Building a nanobody against FliS, one replacement at a time

The target is the flagellar protein FliS from Nostoc.

Target sequence: MNDFTQTFLLRQEAQANLDNLVSNLQTIQTLLQEGQSPTIENIIKESIYLIEKIMPNLAFDNALKLTYLVRFLVNCLLDLETISSDTDKINQTIQEITIWHDTVITIFQSN

Starting nanobody, numbered sequentially along the chain: QVQLVESGGGLVQSGDSLRLSCTASGRISRFLLMGWYRQAPGKRRELVADIYGNGIIVYADSVKGRFTISRDNTKDTVYLQMNSLKPEDTAVYYCNAIARGTYKQYWGKGTQVTVSS

Here is the predicted structure of the unmutated complex.
Amino acid sequence: MNDFTQTFLLRQEAQANLDNLVSNLQTIQTLLQEGQSPTIENIIKESIYLIEKIMPNLAFDNALKLTYLVRFLVNCLLDLETISSDTDKINQTIQEITIWHDTVITIFQSN
Amino acid sequence: QVQLVESGGGLVQSGDSLRLSCTASGRISRFLLMGWYRQAPGKRRELVADIYGNGIIVYADSVKGRFTISRDNTKDTVYLQMNSLKPEDTAVYYCNAIARGTYKQYWGKGTQVTVSS
């Protein structure tokens, strides 16, 4: 496999992981509004995995931003039961995910 | 269940180097990430450096080029090599780890680093 073919395949994989991360953030918001905690937990875990796959392809400044996103997602996962039982916390979490969703899109679209 | 023990802090002069160590009571290969935070008096705790299980390393902007994080899985230890220390680096440095699967967070008790001018 030559270097050009390998580089192209790595870029396609990185884009797919990004697309899935963006989609997962929106899905977490929808499920929080609907109260489906077991599904939310799995999607949060998948999102953390996707970030790990994406980070090697980023400049350090952007990788740092995604480190804060990982810690945000971990905190959501650990607090999920509490968040899901409190309407104010649901709304606050949805607002924070909206900010992260827009941040992730901006990081990758500016290239 | 998991204990993190920091060592290597102390009082040094501006421009000096220090090496911090964080030894875990279990295998560090089971962590999603390990890293270092610091907290100066009157300030919020801030990220210094993270090292992920997949090998990715991230630094705060304020320490890039001066600090190096590394790990030794055979000793279950993460290191922070701090070069060209500045008075602004004065803080309590905390080891942090997040377990895979459970995503539990673990914190060390911290080690003081003081940099005099």

Both the structures and the effects on binding described here are computed estimates, and none has been tested by experiment.

1. What happens when a small, neutral residue in CDR3 gains a negative charge? The replacement is alanine 99 to aspartate, made in the starting nanobody. Ala99 has no steady contact with the target. The new design outperforms the start in silico by a wide margin, so Asp99 is carried forward. Asp99 does not touch the target steadily either; the one new contact is a hydrogen bond from the binder's Asp50 to the target's Thr67. The contacts do not explain so large a gain.

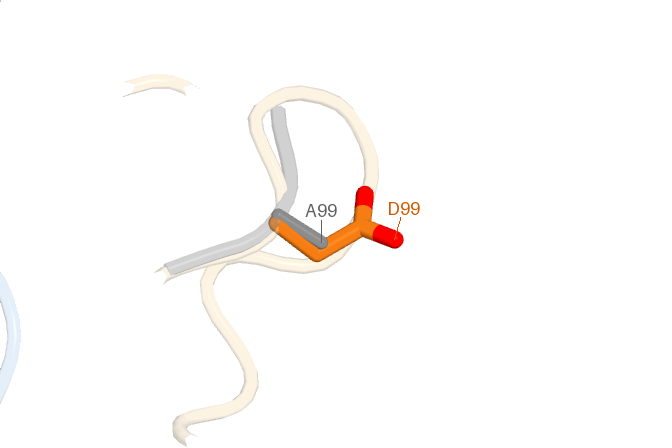
Alanine 99 to aspartate, with the old side chain in gray and the new one in orange; no target residue is close enough to be drawn in blue. Here and below, any dashes link polar atoms that lie close in one sampled model; some don't hold up in repeat predictions, and the text doesn't count them.

2. Can two CDR2 residues become more polar together? The replacements are tyrosine 52 to histidine and isoleucine 56 to threonine. Tyr52 packs against the target's Met55, Thr67 and Val70 and hydrogen-bonds to Thr67, while Ile56 lies against Met55 and Pro56. The pair is computed to be favorable, a plain improvement, and both replacements are kept. His52 hydrogen-bonds to the target's Glu52 and Thr67 and rests on Glu52, Met55 and Thr67; Thr56 still covers Met55. Binder Asn54 gains a hydrogen bond to Glu52, but binder Arg100 loses its salt bridge there. The new polar contacts with Glu52 may help, though the two replacements cannot be judged separately.

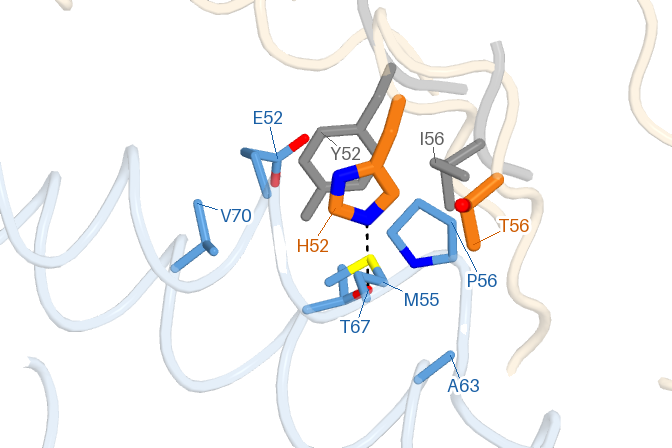
Tyrosine 52 to histidine and isoleucine 56 to threonine, near the target's Glu52, Met55, Pro56, Ala63, Thr67 and Val70.

3. How much do threonine 56 and aspartate 99 matter once they are in place? This design combines threonine 56 to serine, in CDR2, with aspartate 99 to leucine, in CDR3. Thr56 packs on the target's Met55; Asp99 makes no steady contact. The result is expected to be a far weaker binder, and the best design so far stays as it was. Ser56 loses its hold on Met55, and Leu99 finds no steady partner. Arg100 regains its salt bridge to the target's Glu52, yet His52 no longer packs on that residue and Asn54 loses its hydrogen bond to it. Serine's smaller side chain probably accounts for the lost Met55 contact, but the share of each replacement in the outcome is unknown.

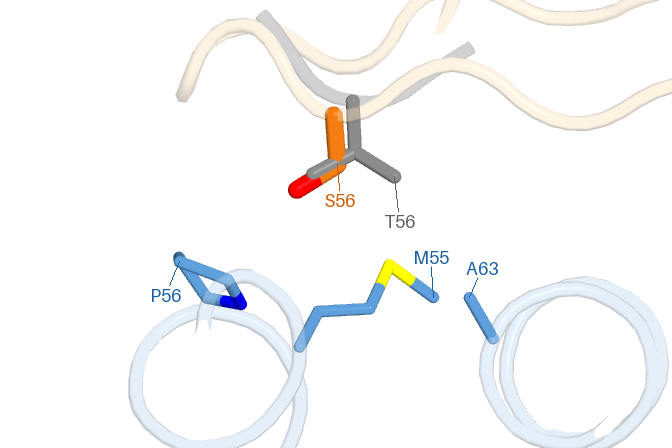
Threonine 56 to serine, near the target's Met55, Pro56 and Ala63.

4. Does it matter which positive residue sits at position 104? The replacement is lysine 104 to arginine, in CDR3, where the lysine has no steady contact with the target. The two designs come out about level in silico, so the best design so far is unchanged. Arg104 makes no steady contact either, although binder Tyr59 now packs on the target's Phe60. Since the charge is the same and neither side chain engages the target, a small effect seems reasonable.

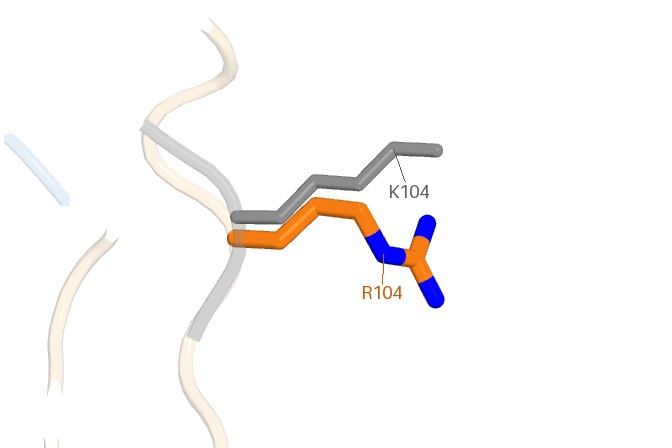
Lysine 104 to arginine, with no target residue close enough to be drawn.

5. What does the aromatic ring at position 103 contribute? Here the replacement is tyrosine 103 to alanine, in CDR3. Tyr103 packs on the target's Lys45, Ile48, Val74 and Leu77. Without it, the design underperforms the best design so far by a wide margin in silico and is not kept. Ala103 reaches only Leu77. The likely reason is size: alanine is too small to cover the patch that tyrosine fills.

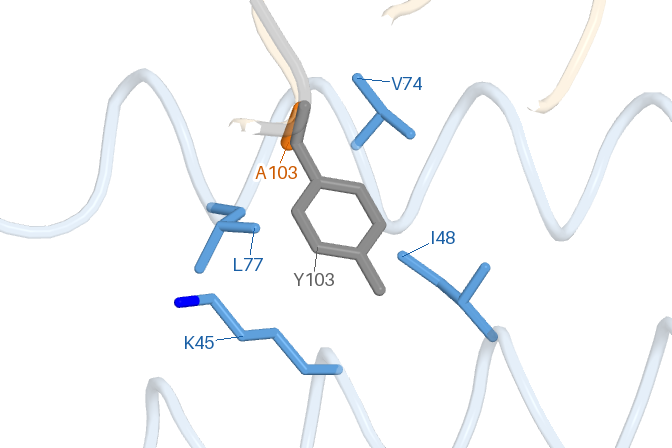
Tyrosine 103 to alanine, near the target's Lys45, Ile48, Val74 and Leu77.

6. What if two aromatic residues are put in at once? The replacements are histidine 52 to tyrosine, in CDR2, and asparagine 96 to tyrosine, in CDR3. His52 hydrogen-bonds to the target's Glu52 and Thr67 and packs on Glu52, Met55 and Thr67. Asn96 hydrogen-bonds to Arg71. Together they are expected to give a stronger binder, by a plain margin, and both go forward. Tyr52 packs on Met55, Thr67 and Val70 and keeps a hydrogen bond to Thr67; Tyr96 keeps the bond to Arg71 and also packs on it. Arg100 recovers its salt bridge to Glu52, while Leu33 and Asp50 lose some packing. The extra aromatic surface may be what helps, but the gain belongs to the pair.

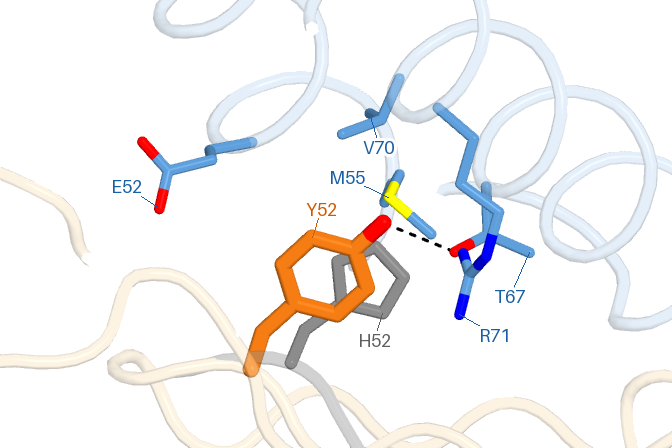
Histidine 52 to tyrosine, near the target's Glu52, Met55, Thr67, Val70 and Arg71.

7. Can CDR1 accept a negative charge at position 32? The replacement is leucine 32 to aspartate. Leu32 packs on the target's Ile48 and Glu52. The change is computed to be strongly unfavorable, and leucine stays. The model does not place Asp32 reliably, so its new contacts cannot be read. A plausible reason is that aspartate would bring a negative charge close to the target's own negative Glu52.

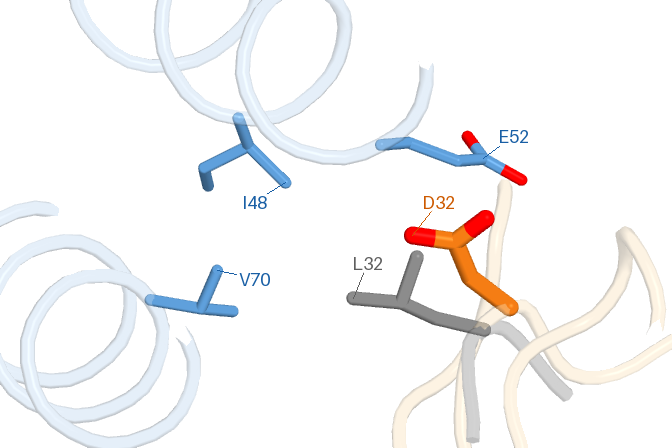
Leucine 32 to aspartate, near the target's Ile48, Glu52 and Val70.

8. Can two tyrosines be traded for side chains without a hydroxyl? This design has tyrosine 52 to phenylalanine, in CDR2, and tyrosine 103 to leucine, in CDR3. Tyr52 packs on the target's Met55, Thr67 and Val70 and hydrogen-bonds to Thr67; Tyr103 covers Lys45, Ile48, Val74 and Leu77. The design is expected to be a weaker binder, plainly though not drastically, and is set aside. Phe52 keeps all the packing but loses the hydrogen bond, and Leu103 keeps everything except Lys45. Those two modest losses fit the result, though their shares cannot be separated.

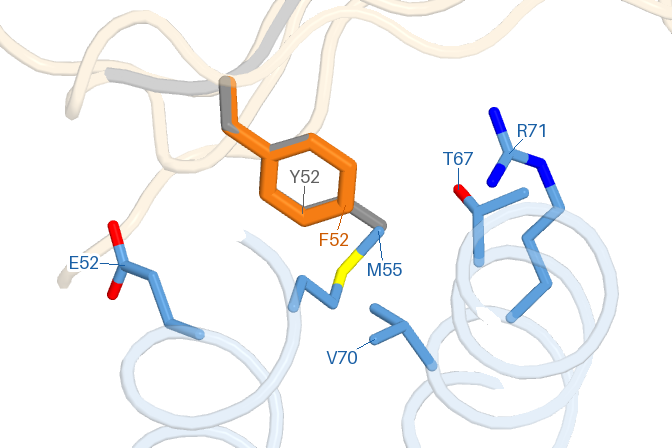
Tyrosine 52 to phenylalanine, near the target's Glu52, Met55, Thr67, Val70 and Arg71.

9. Would larger or greasier side chains suit the region around the target's Glu52? The replacements are leucine 32 to tryptophan, in CDR1, and asparagine 54 to isoleucine, in CDR2. Leu32 packs on Ile48 and Glu52, and the side chain of Asn54 hydrogen-bonds to the backbone of Glu52. In silico this design falls far short of the best design so far, which is retained. Neither new side chain is placed reliably. Isoleucine's side chain cannot form a hydrogen bond, so losing that link may be part of the cause; the pair does not show how much.

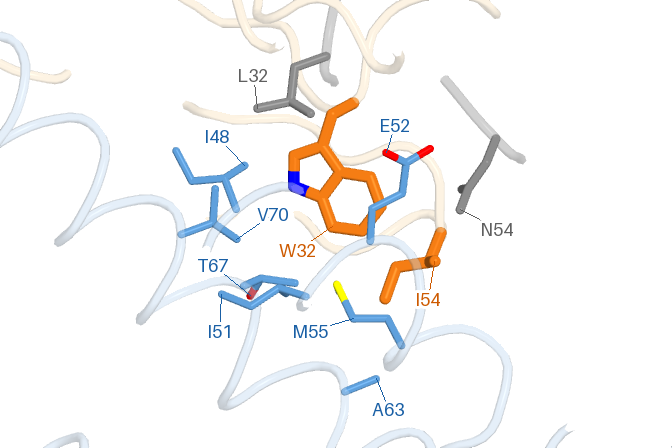
Leucine 32 to tryptophan and asparagine 54 to isoleucine, near the target's Ile48, Ile51, Glu52, Met55, Ala63, Thr67 and Val70.

10. Is there room for an aromatic ring at position 33? The replacement is leucine 33 to phenylalanine, in CDR1. Leu33 only grazes the target's Val70 and Arg71. The outcome is computed to be highly unfavorable, and leucine is kept. Phe33 does pack on Arg71, but Tyr52 loses its contact with Val70 and Tyr96 stops packing on Arg71. The bulkier ring seems to gain its contact at its neighbors' expense.

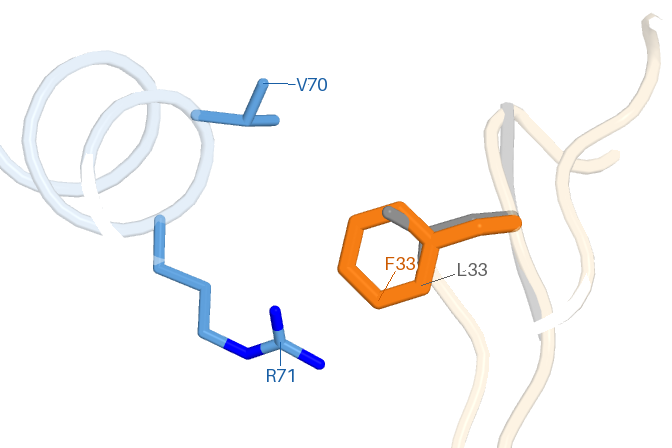
Leucine 33 to phenylalanine, near the target's Val70 and Arg71.

11. What if one end of the interface turns more polar and the other greasier? The replacements are leucine 32 to histidine, in CDR1, and glutamine 105 to leucine, in CDR3. Leu32 packs on the target's Ile48 and Glu52; Gln105 hydrogen-bonds to Asn75. This design is expected to bind far more weakly and goes no further. The model gives no dependable position for either new residue. Leucine cannot replace glutamine's hydrogen bond, which may contribute, but the two effects remain tangled.

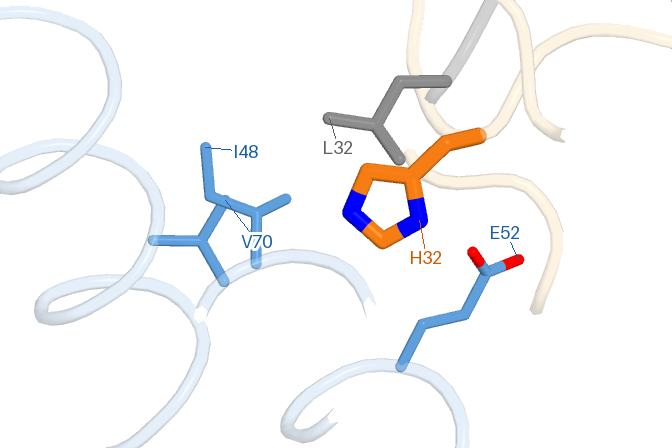
Leucine 32 to histidine, near the target's Ile48, Glu52 and Val70.

12. How does histidine 52 fare beside a greasy residue at position 56? Both replacements are in CDR2: tyrosine 52 to histidine and threonine 56 to isoleucine. Tyr52 packs on the target's Met55, Thr67 and Val70 and hydrogen-bonds to Thr67, and Thr56 packs on Met55. The best design so far outperforms this one by a wide margin in silico, and stays. His52 bonds to Glu52 instead and loses Val70, while Ile56 moves its packing to Thr67. Farther off, Lys64 loses Phe60 and Tyr96 loses both its contacts with Arg71. The smaller ring of histidine may explain the missing Val70 contact, but not the whole drop.

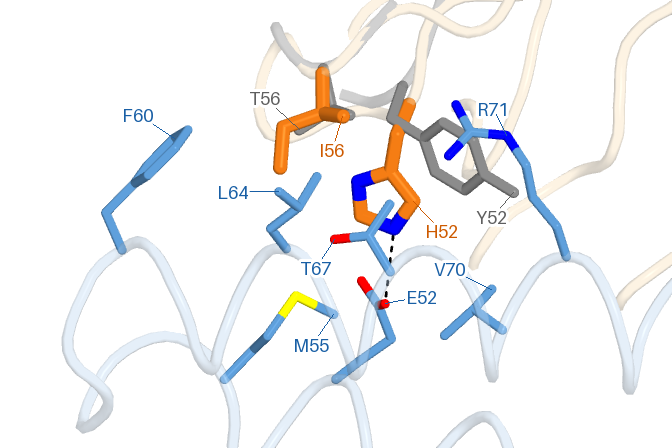
Tyrosine 52 to histidine and threonine 56 to isoleucine, with the old binder laid onto the new pose, near the target's Glu52, Met55, Phe60, Leu64, Thr67, Val70 and Arg71.

13. Could a positive charge stand in for the ring at position 52? This design pairs tyrosine 52 to lysine with asparagine 54 to glutamine, both in CDR2. Tyr52 packs on the target's Met55, Thr67 and Val70 and hydrogen-bonds to Thr67; Asn54 bonds to the backbone of Glu52. The pair is computed to be very unfavorable and is dropped. Neither residue has a reliable modeled position. Lysine lacks the aromatic surface that tyrosine lays on this patch, a likely but unproven part of the loss.

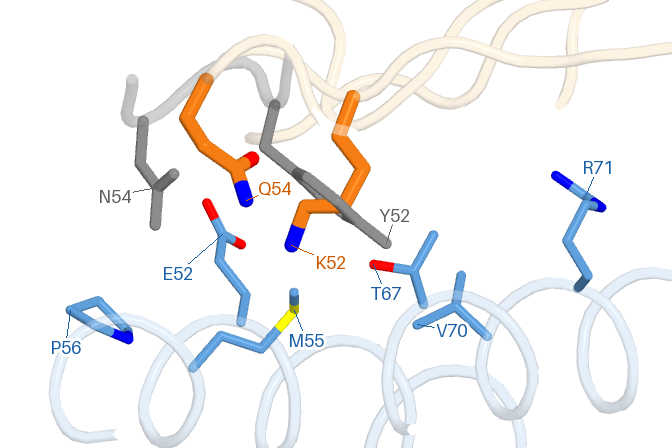
Tyrosine 52 to lysine and asparagine 54 to glutamine, near the target's Glu52, Met55, Pro56, Thr67, Val70 and Arg71.

14. Do two tryptophans add useful surface? The replacements are leucine 32 to tryptophan, in CDR1, and tyrosine 59 to tryptophan, in CDR2. Leu32 packs on the target's Ile48 and Glu52, whereas Tyr59 just brushes Leu64. The design is expected to be a much weaker binder, so neither tryptophan is adopted. Yet Trp32 keeps both old contacts, adds Val70 and hydrogen-bonds to Glu52, and Trp59 packs on Phe60. The only listed loss is Ile98's packing on Val74. These contacts do not account for the size of the drop.

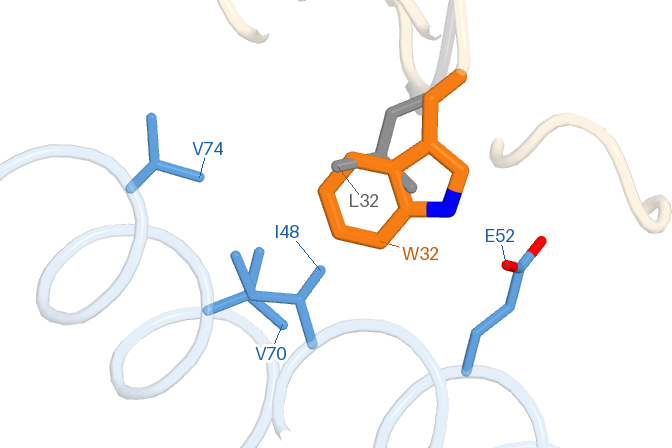
Leucine 32 to tryptophan, near the target's Ile48, Glu52, Val70 and Val74.

15. Does the exact shape of a greasy residue at position 33 matter? The replacement is leucine 33 to isoleucine, in CDR1, where leucine lightly touches the target's Val70 and Arg71. In silico the two designs are nearly indistinguishable, and leucine remains. Ile33 makes the same light contacts. The two side chains are alike in size and greasiness, which probably explains the tie.

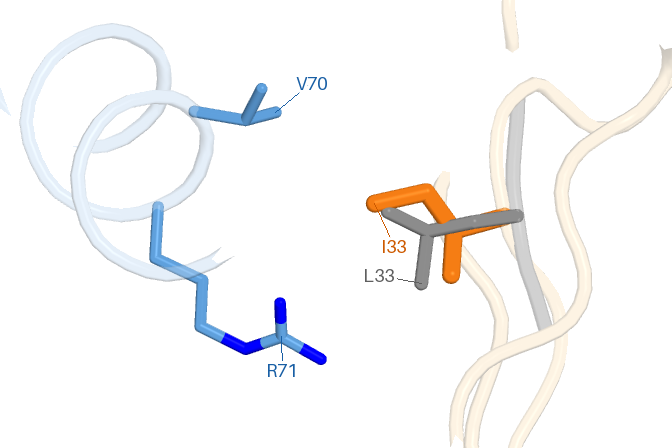
Leucine 33 to isoleucine, near the target's Val70 and Arg71.

16. And if histidine 52 sits beside a very small residue? The CDR2 replacements are tyrosine 52 to histidine and threonine 56 to alanine. Tyr52 packs on the target's Met55, Thr67 and Val70 and hydrogen-bonds to Thr67; Thr56 packs on Met55. This design underperforms severely in silico, and the best design so far holds. His52 bonds to Glu52 and keeps Met55 and Thr67 but not Val70, while Ala56 merely skims Thr67. Alanine is probably too small to cover Met55, though histidine may share the blame.

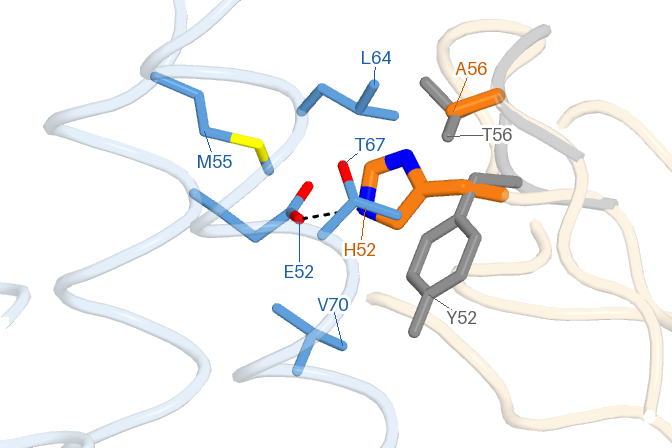
Tyrosine 52 to histidine and threonine 56 to alanine, with the old binder laid onto the new pose, near the target's Glu52, Met55, Leu64, Thr67 and Val70.

17. Can the interface do without both of these tyrosine rings? The replacements are tyrosine 52 to isoleucine, in CDR2, and tyrosine 103 to serine, in CDR3. Tyr52 packs on the target's Met55, Thr67 and Val70 and hydrogen-bonds to Thr67; Tyr103 covers Lys45, Ile48, Val74 and Leu77. The design is expected to be a far weaker binder and is not kept. Neither new side chain can be placed with confidence. Losing two aromatic surfaces at once is the likely reason.

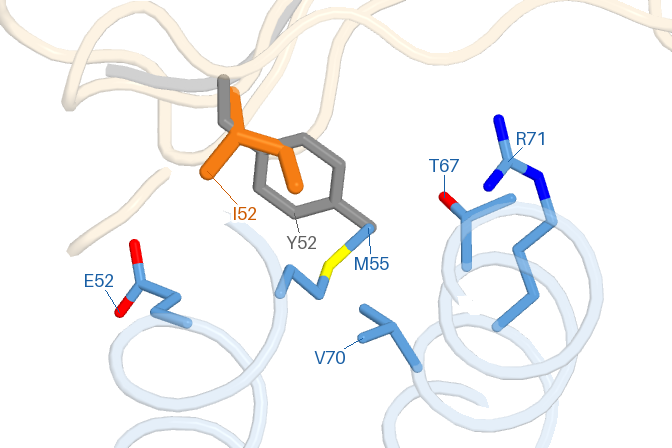
Tyrosine 52 to isoleucine, with the variant laid onto the earlier design's pose, near the target's Glu52, Met55, Thr67, Val70 and Arg71.

The best design overall is the one from trial 6. It differs from the start by isoleucine 56 to threonine, asparagine 96 to tyrosine and alanine 99 to aspartate, and is predicted to be a far stronger binder than the start.

Final sequence: QVQLVESGGGLVQSGDSLRLSCTASGRISRFLLMGWYRQAPGKRRELVADIYGNGTIVYADSVKGRFTISRDNTKDTVYLQMNSLKPEDTAVYYCYAIDRGTYKQYWGKGTQVTVSS

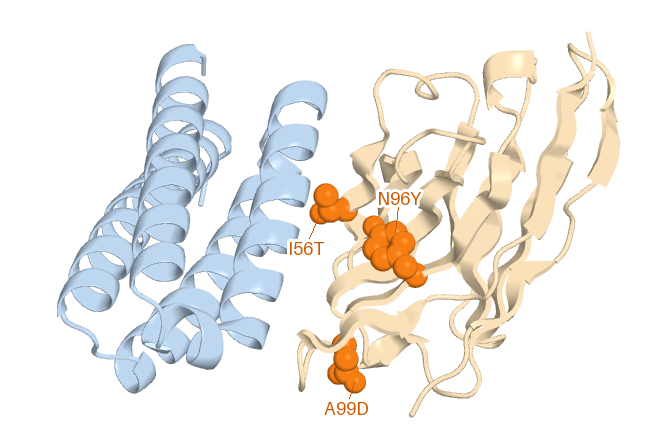
The whole final complex, with the target in pale blue, the binder in pale orange and the side chains that differ from the start as orange spheres.

What does this target want from a binder? The predictions favor a broad aromatic residue at position 103, over the target's Lys45, Ile48, Val74 and Leu77: alanine alone costs a great deal, and leucine or serine also lose, though in pairs. At position 52 they favor tyrosine, which combines packing on Met55, Thr67 and Val70 with a hydrogen bond. Its alternatives were tried only alongside other replacements, and histidine did serve in an earlier best design.

In CDR1, the predictions favor leucine at position 32, against Ile48 and Glu52. Aspartate alone is strongly unfavorable there; tryptophan and histidine fail too, but only in company. Position 33 suits a medium-sized greasy residue, leucine or isoleucine, and not phenylalanine.

Threonine at position 56 looks suitable beside Met55, and tyrosine at position 96 beside Arg71, though neither was tested alone. Aspartate 99 brings a large predicted gain by itself, for reasons the contacts do not show. Position 104 accepts lysine or arginine equally.

The modeled salt bridges from binder Asp50 to target Arg71 and from binder Arg100 to target Glu52 look worth keeping, as do the hydrogen bonds of Asn54 and Gln105, although no replacement isolates any of them. What the predictions advise against is a negative charge facing Glu52, shrinking the ring at position 103, and adding bulk at position 33. They also warn that extra contacts, as with the two tryptophans, do not guarantee a better design.